A binder for this site on a Pontibacter protein of the lysozyme inhibitor LprI family faced a mixed chemical problem. The helical surface offered methionines, aliphatic side chains and aromatic rings to cover, but also lysine and glutamates, which are costly to pull out of water without a partner. All structures and binding outcomes here were computed, and none was measured.

The target: MYSRLLLLLCLLPIGFNACAQHKEKPDYDNVQTQVEMNRCAAQKHKEADEDLNRVYREVIIRLDTDAKALLIKAQKSWLVVRDNHCGLYEQFYEGGSIMPLMLYTCKTELTENRTKELETILKEVSSQLLAKYNEKALLTRRAFSLIDFVDLYMFILVHTWV

The starting 68-residue minibinder: MTAIENLLARALKNAIEEGDKRDALPLMRALVRRLGLKDEDKLDEFVKRFSPEDQERIRAIWREVLAA

Computed backbone of the complex, before any changes:
Amino acid sequence: MYSRLLLLLCLLPIGFNACAQHKEKPDYDNVQTQVEMNRCAAQKHKEADEDLNRVYREVIIRLDTDAKALLIKAQKSWLVVRDNHCGLYEQFYEGGSIMPLMLYTCKTELTENRTKELETILKEVSSQLLAKYNEKALLTRRAFSLIDFVDLYMFILVHTWV
Amino acid sequence: MTAIENLLARALKNAIEEGDKRDALPLMRALVRRLGLKDEDKLDEFVKRFSPEDQERIRAIWREVLAA
């Protein structure tokens, strides 16, 4: 019972994170099977997906309701396009040991390109929000100055009554 | 090189050493596209990561990719 629990713990961490141990300068002189290379490619795609989702969330929270609806539809359509486009590589290399590597190379590339597109949108919407904030700050200062003028005018009226 | 390009290069090395041209050709095509290896100076830099024997095999595959 005790040794079975240790075996489960040992298998899970090592098996899931082999690719992460190679992210700086992997030791390619070690024997690496095509299965391990395919697993690493899948892991790199997962990381690209996480980056895409992070940038997507940053854009979404900055959009008004109508623009949010447009981006949600655009993103759903883009995911269908990515998966079907890269699915061609799955068909081209069907039955071959390199198929997952070629598939995930395609998906990672398209996902990274989409993230760049969303980063451009993020810059645009952030610029527009900054401009709206500055306009409101200016209008608030004008209103505050008018209040100061009214207070001064009332002070003059009161003190000149006599 | 990105992590994906390193994986492609490792898969190419294995395919070359196994004599698996069916796999070596698409792997080289992907590397040529991603690294710009139509430029022979860039190919020369790329092959330095491999053993001398593998360098000759890689150049042979590279020439086949460019000829297609």

The binder's first helix laid I4, L7 and L8 against the target's M37, C40, A41, K44, L101 and T105. Its second helix covered the target's Y93 and I98 and paired R33 and R34 with the target's E109. Each design added mutations to the best binder so far, called the reference.

Under I4M, predicted binding was worse. The binder's isoleucine had touched the target's A41, K44 and T105, whereas methionine traded K44 for T108. A branched, less flexible side chain may have suited this spot better.

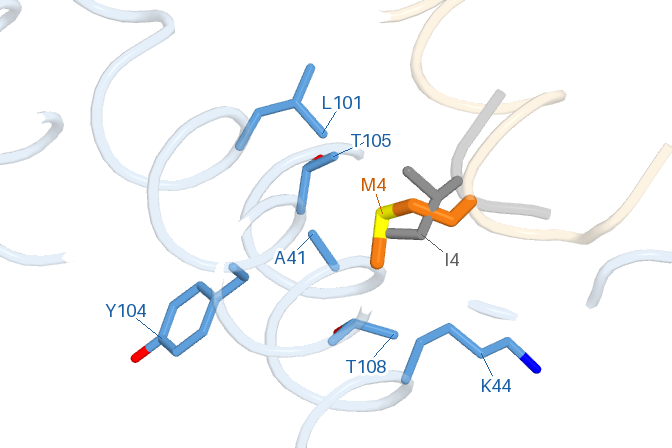
I4M, with the old side chain in gray, the new one in orange and target residues, including A41, K44, T105 and T108, in blue. Throughout, dashed lines are the polar contacts of just the one model drawn; a bond that most other predictions lack is treated as absent in the text.

Relative to the reference, L7Y with D23P greatly weakened the predicted association. No reliable complex emerged. L7 had rested on the target's M37, C40 and A41, and D23 on its I98. Tyrosine may have been too bulky, or proline may have disturbed the second helix.

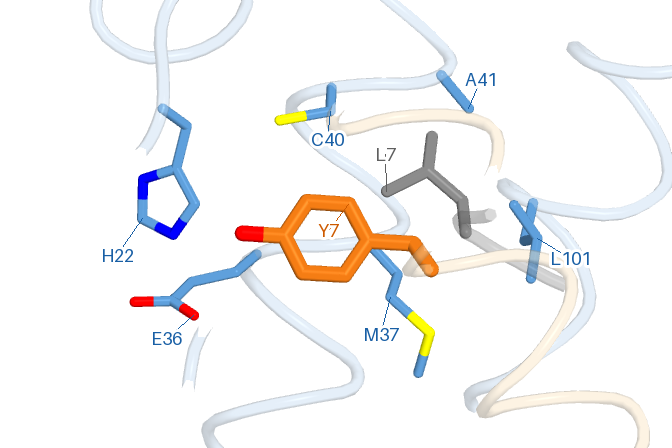
L7Y near the target's M37, C40 and A41.

The design with A3Q, R10N, A30Y and R33Y was expected to bind far more weakly. Q3 hydrogen-bonded to the target's K44, N10 kept contact with its M37, and Y30 reached its M102, T105 and E109. However, Y33 gave up the salt bridge to E109, a loss that may have outweighed those gains.

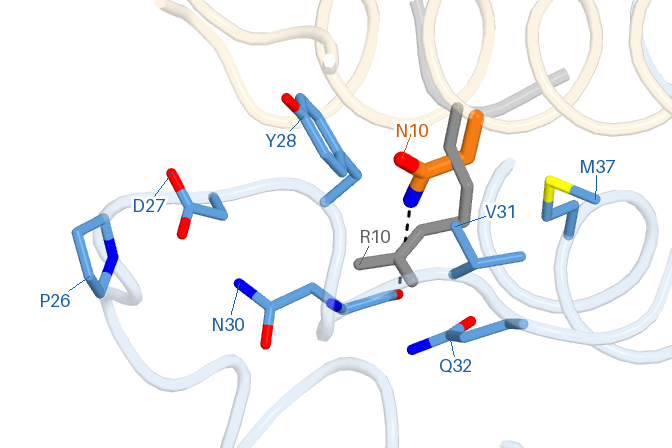
R10N near the target's Q32 and M37.

Together, I4A, L7T, R10Y and R34A probably impaired binding severely. The binder could not be placed with confidence. Shrinking I4 and L7 plausibly thinned the nonpolar cover over the target's A41, while alanine could not replace R34's salt bridge to the target's E109.

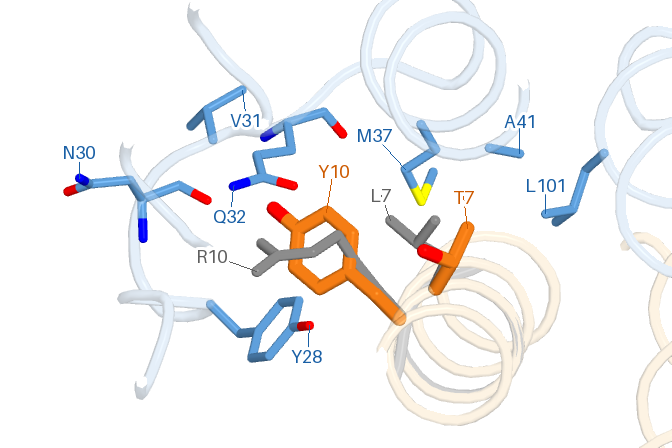
L7T and R10Y laid onto the earlier pose, near the target's Q32, M37 and A41.

The thing to know about A3G, L7R, L27M and R33L was that they sharply weakened the modelled interaction. The binding geometry became uncertain. The set put a charge where L7 had met the target's nonpolar M37 and A41 and removed one facing its E109, and either could have hurt.

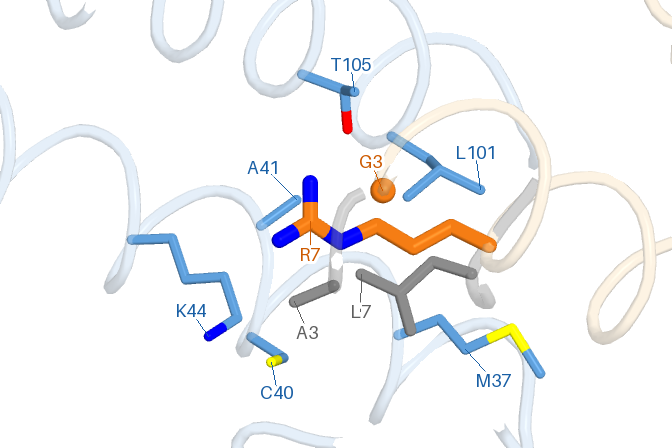
L7R and A3G near the target's M37, A41 and K44.

The N6A design was predicted to gain affinity, and it became the reference. Neither asparagine nor alanine held a lasting contact with the target, so the benefit was presumably indirect, perhaps from alanine's preference for helices. Elsewhere, the binder's K13 met the target's D27 and Y28, its S51 also met Y28, and its R10 left the target's M37.

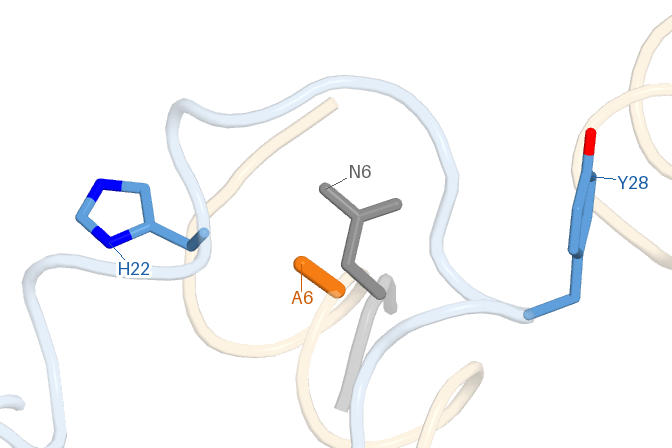
N6A with the target's H22 and Y28.

Under L8W, R10G, D23R and R33K, computed binding was far worse. No dependable arrangement was found. Tryptophan may have crowded the target's L101, where L8 had sat, and glycine could not keep R10's salt bridge to the target's D27 or hydrogen bond to its Q32.

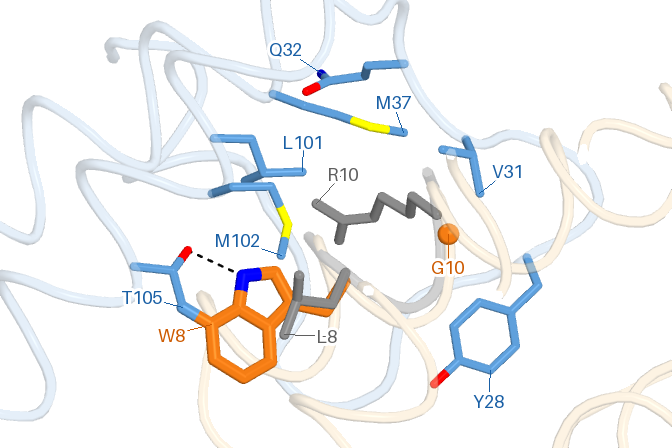
R10G and L8W near the target's Q32, M37 and L101.

Relative to the reference, D23S, R33Q, R34F and S51K greatly weakened the modelled association. The binder had no settled position. Both arginines paired with the target's E109 were gone, a plausible cause, although the residues touching its I98 and Y28 had changed too.

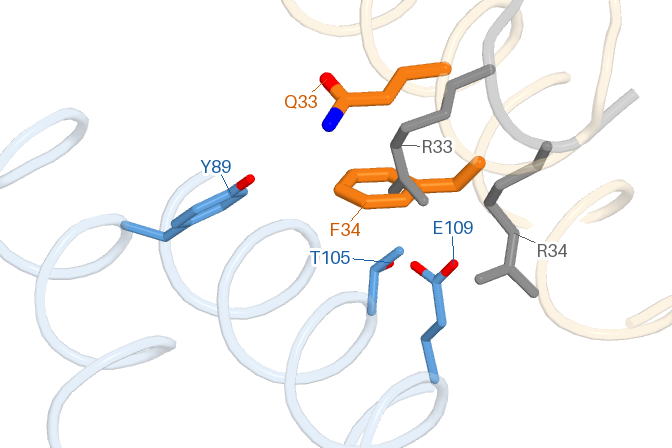
R34F and R33Q laid onto the earlier pose, near the target's Y89, T105 and E109.

The design with P26G and A30F was expected to bind more strongly, and both mutations were carried forward. A30 had only grazed the target's M102, but phenylalanine nestled against its Y89, M102, T105 and C106, apparently filling vacant space. G26 largely gave up proline's contact with the target's Y93, while the binder's R22 gained a hydrogen bond to the target's F92 backbone. The binder's L8 also shifted from the target's L101 to T105. The ring was the more obvious explanation, but neither mutation was tested alone.

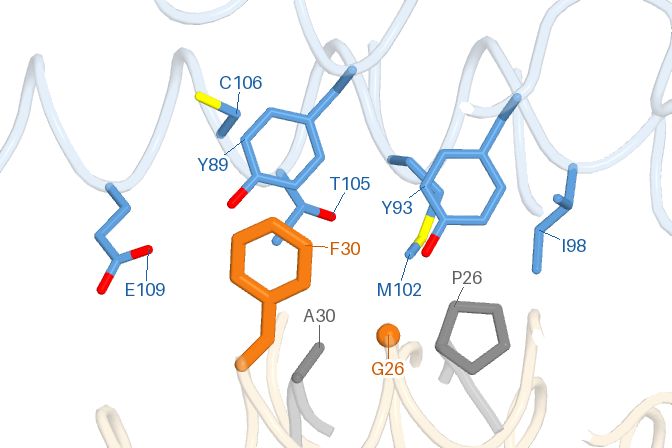
A30F and P26G among the target's Y89, Y93, M102, T105 and C106.

A11L, K13E, R49E and S51A probably impaired binding badly. The model offered no trustworthy complex. A11 had lain against the target's M37, perhaps leaving no room for leucine. The other positions made little or no contact, though two charge reversals could have acted at a distance.

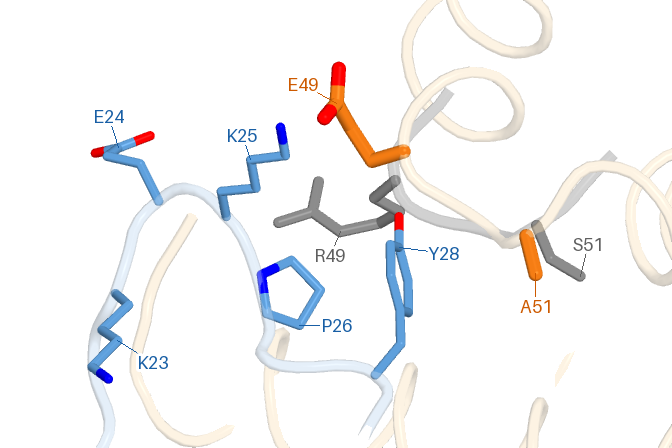
R49E and S51A laid onto the earlier pose, near the target's K23 and Y28.

The thing to know about T2D, A3D, R22K and R59K was that they strengthened the predicted interaction. All four entered the reference. D3 kept alanine's contact with the target's K44 and added a salt bridge, while K22 preserved the hydrogen bond to the target's F92 backbone and leaned on its Y93. Binder positions 2 and 59 stayed clear of the target. The new charge pair may have helped, but its share was not isolated.

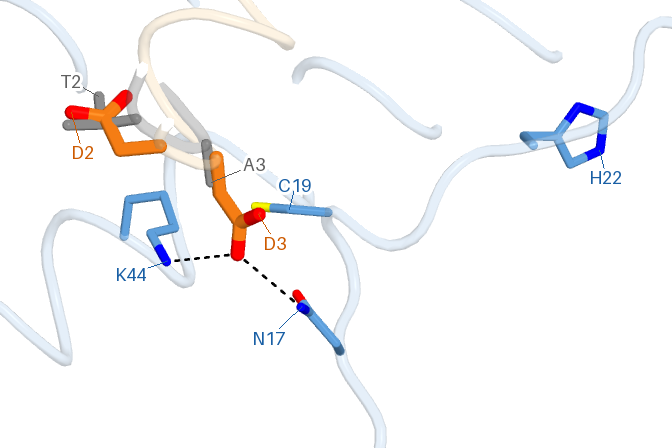
A3D and T2D near the target's H22 and K44.

The design with L7V, E18Y, G26N and F30D was predicted to lose much of its affinity. Its placement was unreliable. Aspartate put a charge where F30 had lain against the target's Y89 and M102, and valine probably fell short of the surface L7 had covered, which by then included the target's L101.

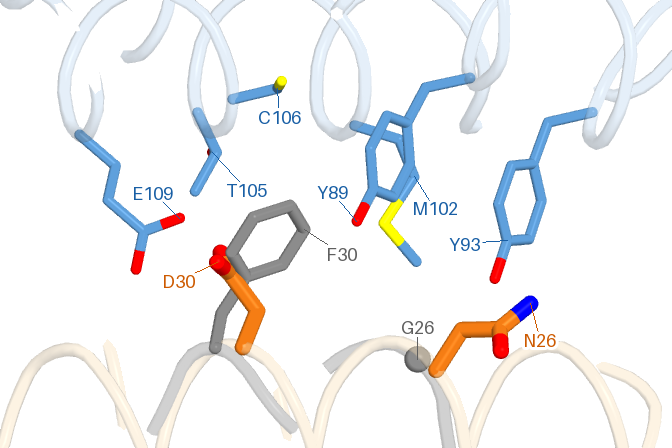
F30D and G26N laid onto the earlier pose, near the target's Y89, Y93 and M102.

Under R33N, modelled binding was worse. Arginine had lain along the target's E109 and formed a salt bridge with it, whereas the short, neutral asparagine merely brushed it. The binder's R34 took up a bridge to E109, apparently without making up the loss.

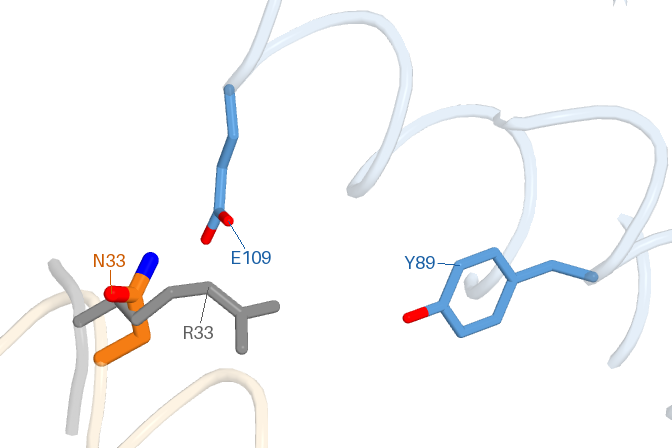
R33N near the target's Y89 and E109.

Relative to the reference, L7F, L8K, E18D and F30R greatly weakened the computed association. No clear binding mode remained. Charges replaced L8, beside the target's T105, and F30, beside its Y89 and M102, and burying them would probably have been costly. The larger ring at binder position 7 was another suspect.

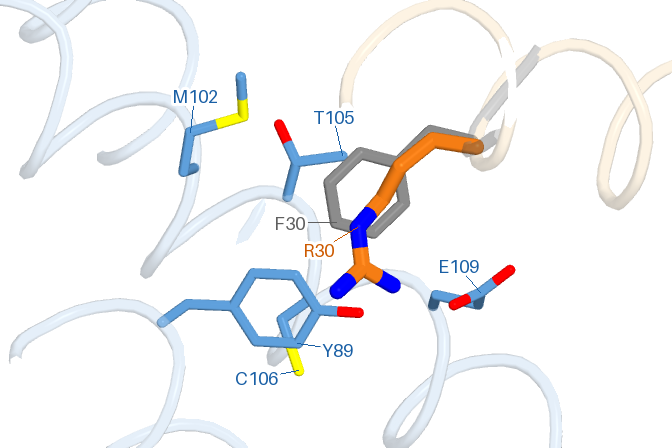
F30R laid onto the earlier pose, near the target's Y89, M102, T105 and C106.

The design with E18R, K22L, F30S and R33N was expected to bind far more weakly. L22 lost the hydrogen bond to the target's F92, S30 kept only a glancing touch on its M102, N33 let go of its E109, and R18 scarcely reached its I98. The drop exceeded that for R33N alone, suggesting that the other mutations added to the damage.

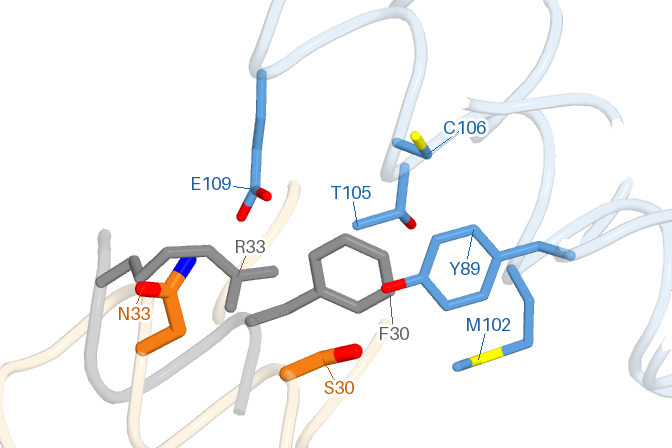
F30S and R33N near the target's Y89, M102 and E109.

R34Y probably impaired binding severely. In the reference, R34 formed a salt bridge with the target's E112, but tyrosine rested against the target's E109 instead, offering no countercharge. The binder's K22 and R33 also lost some contact, and gains by its I4 and L8 did not appear to compensate.

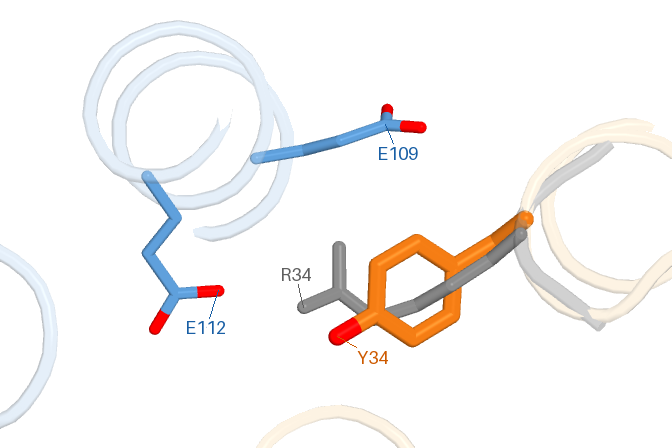
R34Y near the target's E109 and E112, with the old binder laid onto the new pose.

The thing to know about L7H, R10Q, A11M and E18I was that they sharply weakened the predicted interaction. The pose was left in doubt. Histidine brought polarity to L7's patch on the target's M37, C40, A41 and L101, and methionine may have crowded it. R10 and E18 had little or no contact to lose.

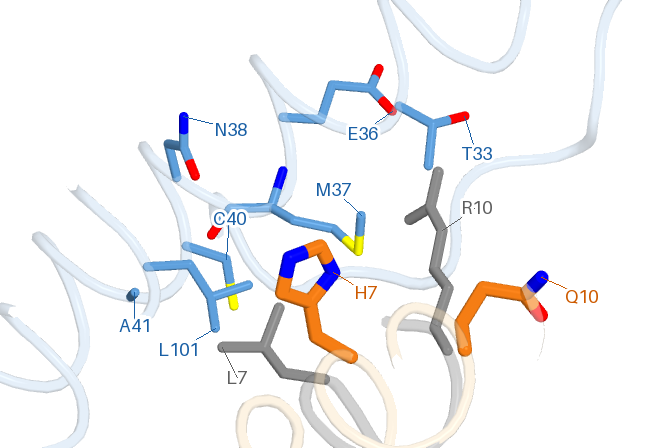
L7H and R10Q laid onto the earlier pose, near the target's M37, C40, A41 and L101.

The design with L7R, L8A, A11P and L27T was predicted to suffer a large loss of affinity. No convincing complex formed. It removed three leucines, including L27 from the target's I98 and M102, and proline may also have kinked the first helix.

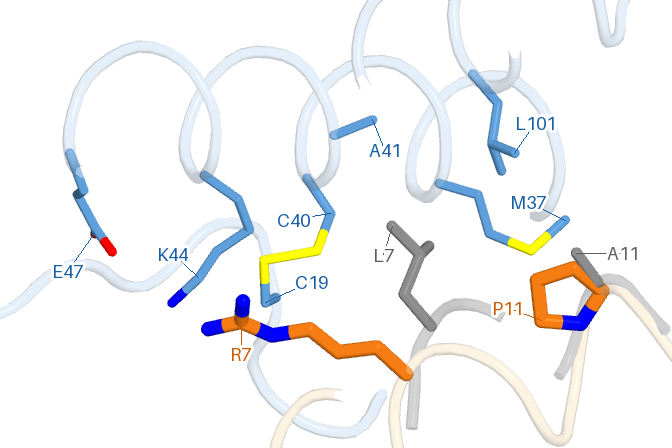
L7R and A11P laid onto the earlier pose, near the target's M37, A41 and L101.

The best design overall therefore carried T2D, A3D, N6A, R22K, P26G, A30F and R59K. Its modelled interface was confident, and its predicted binding was far better than the starting binder's.

Its sequence: MDDIEALLARALKNAIEEGDKKDALGLMRFLVRRLGLKDEDKLDEFVKRFSPEDQERIKAIWREVLAA

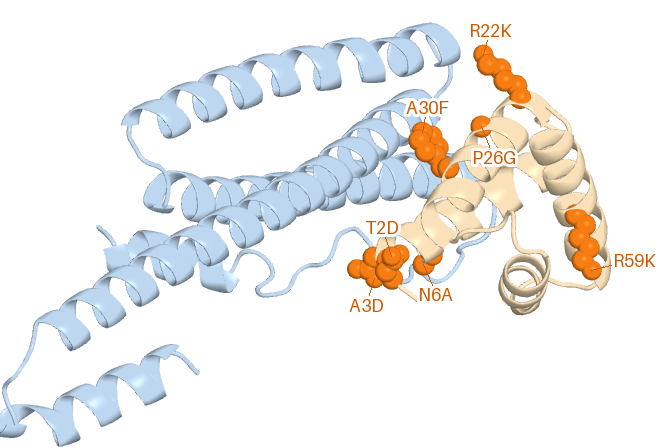
The final complex, with the target in pale blue, the binder in pale orange and side chains that differ from the start as orange spheres.

For this target, the predictions favored a nonpolar center with matched charges at its edges. The center used the binder's L7 against the target's M37, C40, A41 and L101, its F30 against Y89, M102, T105 and C106, and its L8 and L27 on neighboring surface. Isoleucine was preferred to methionine at binder position 4. Around the edges, the favored binder offered D3 to the target's K44, K22 to its F92 backbone and Y93, and R33 and R34 to its E109 and E112.

Single mutations argued most clearly against giving up those arginines. Designs that replaced L7, put polar or charged residues in place of F30, or introduced helical prolines also fared badly in the predictions, although those warnings came only from combined mutations.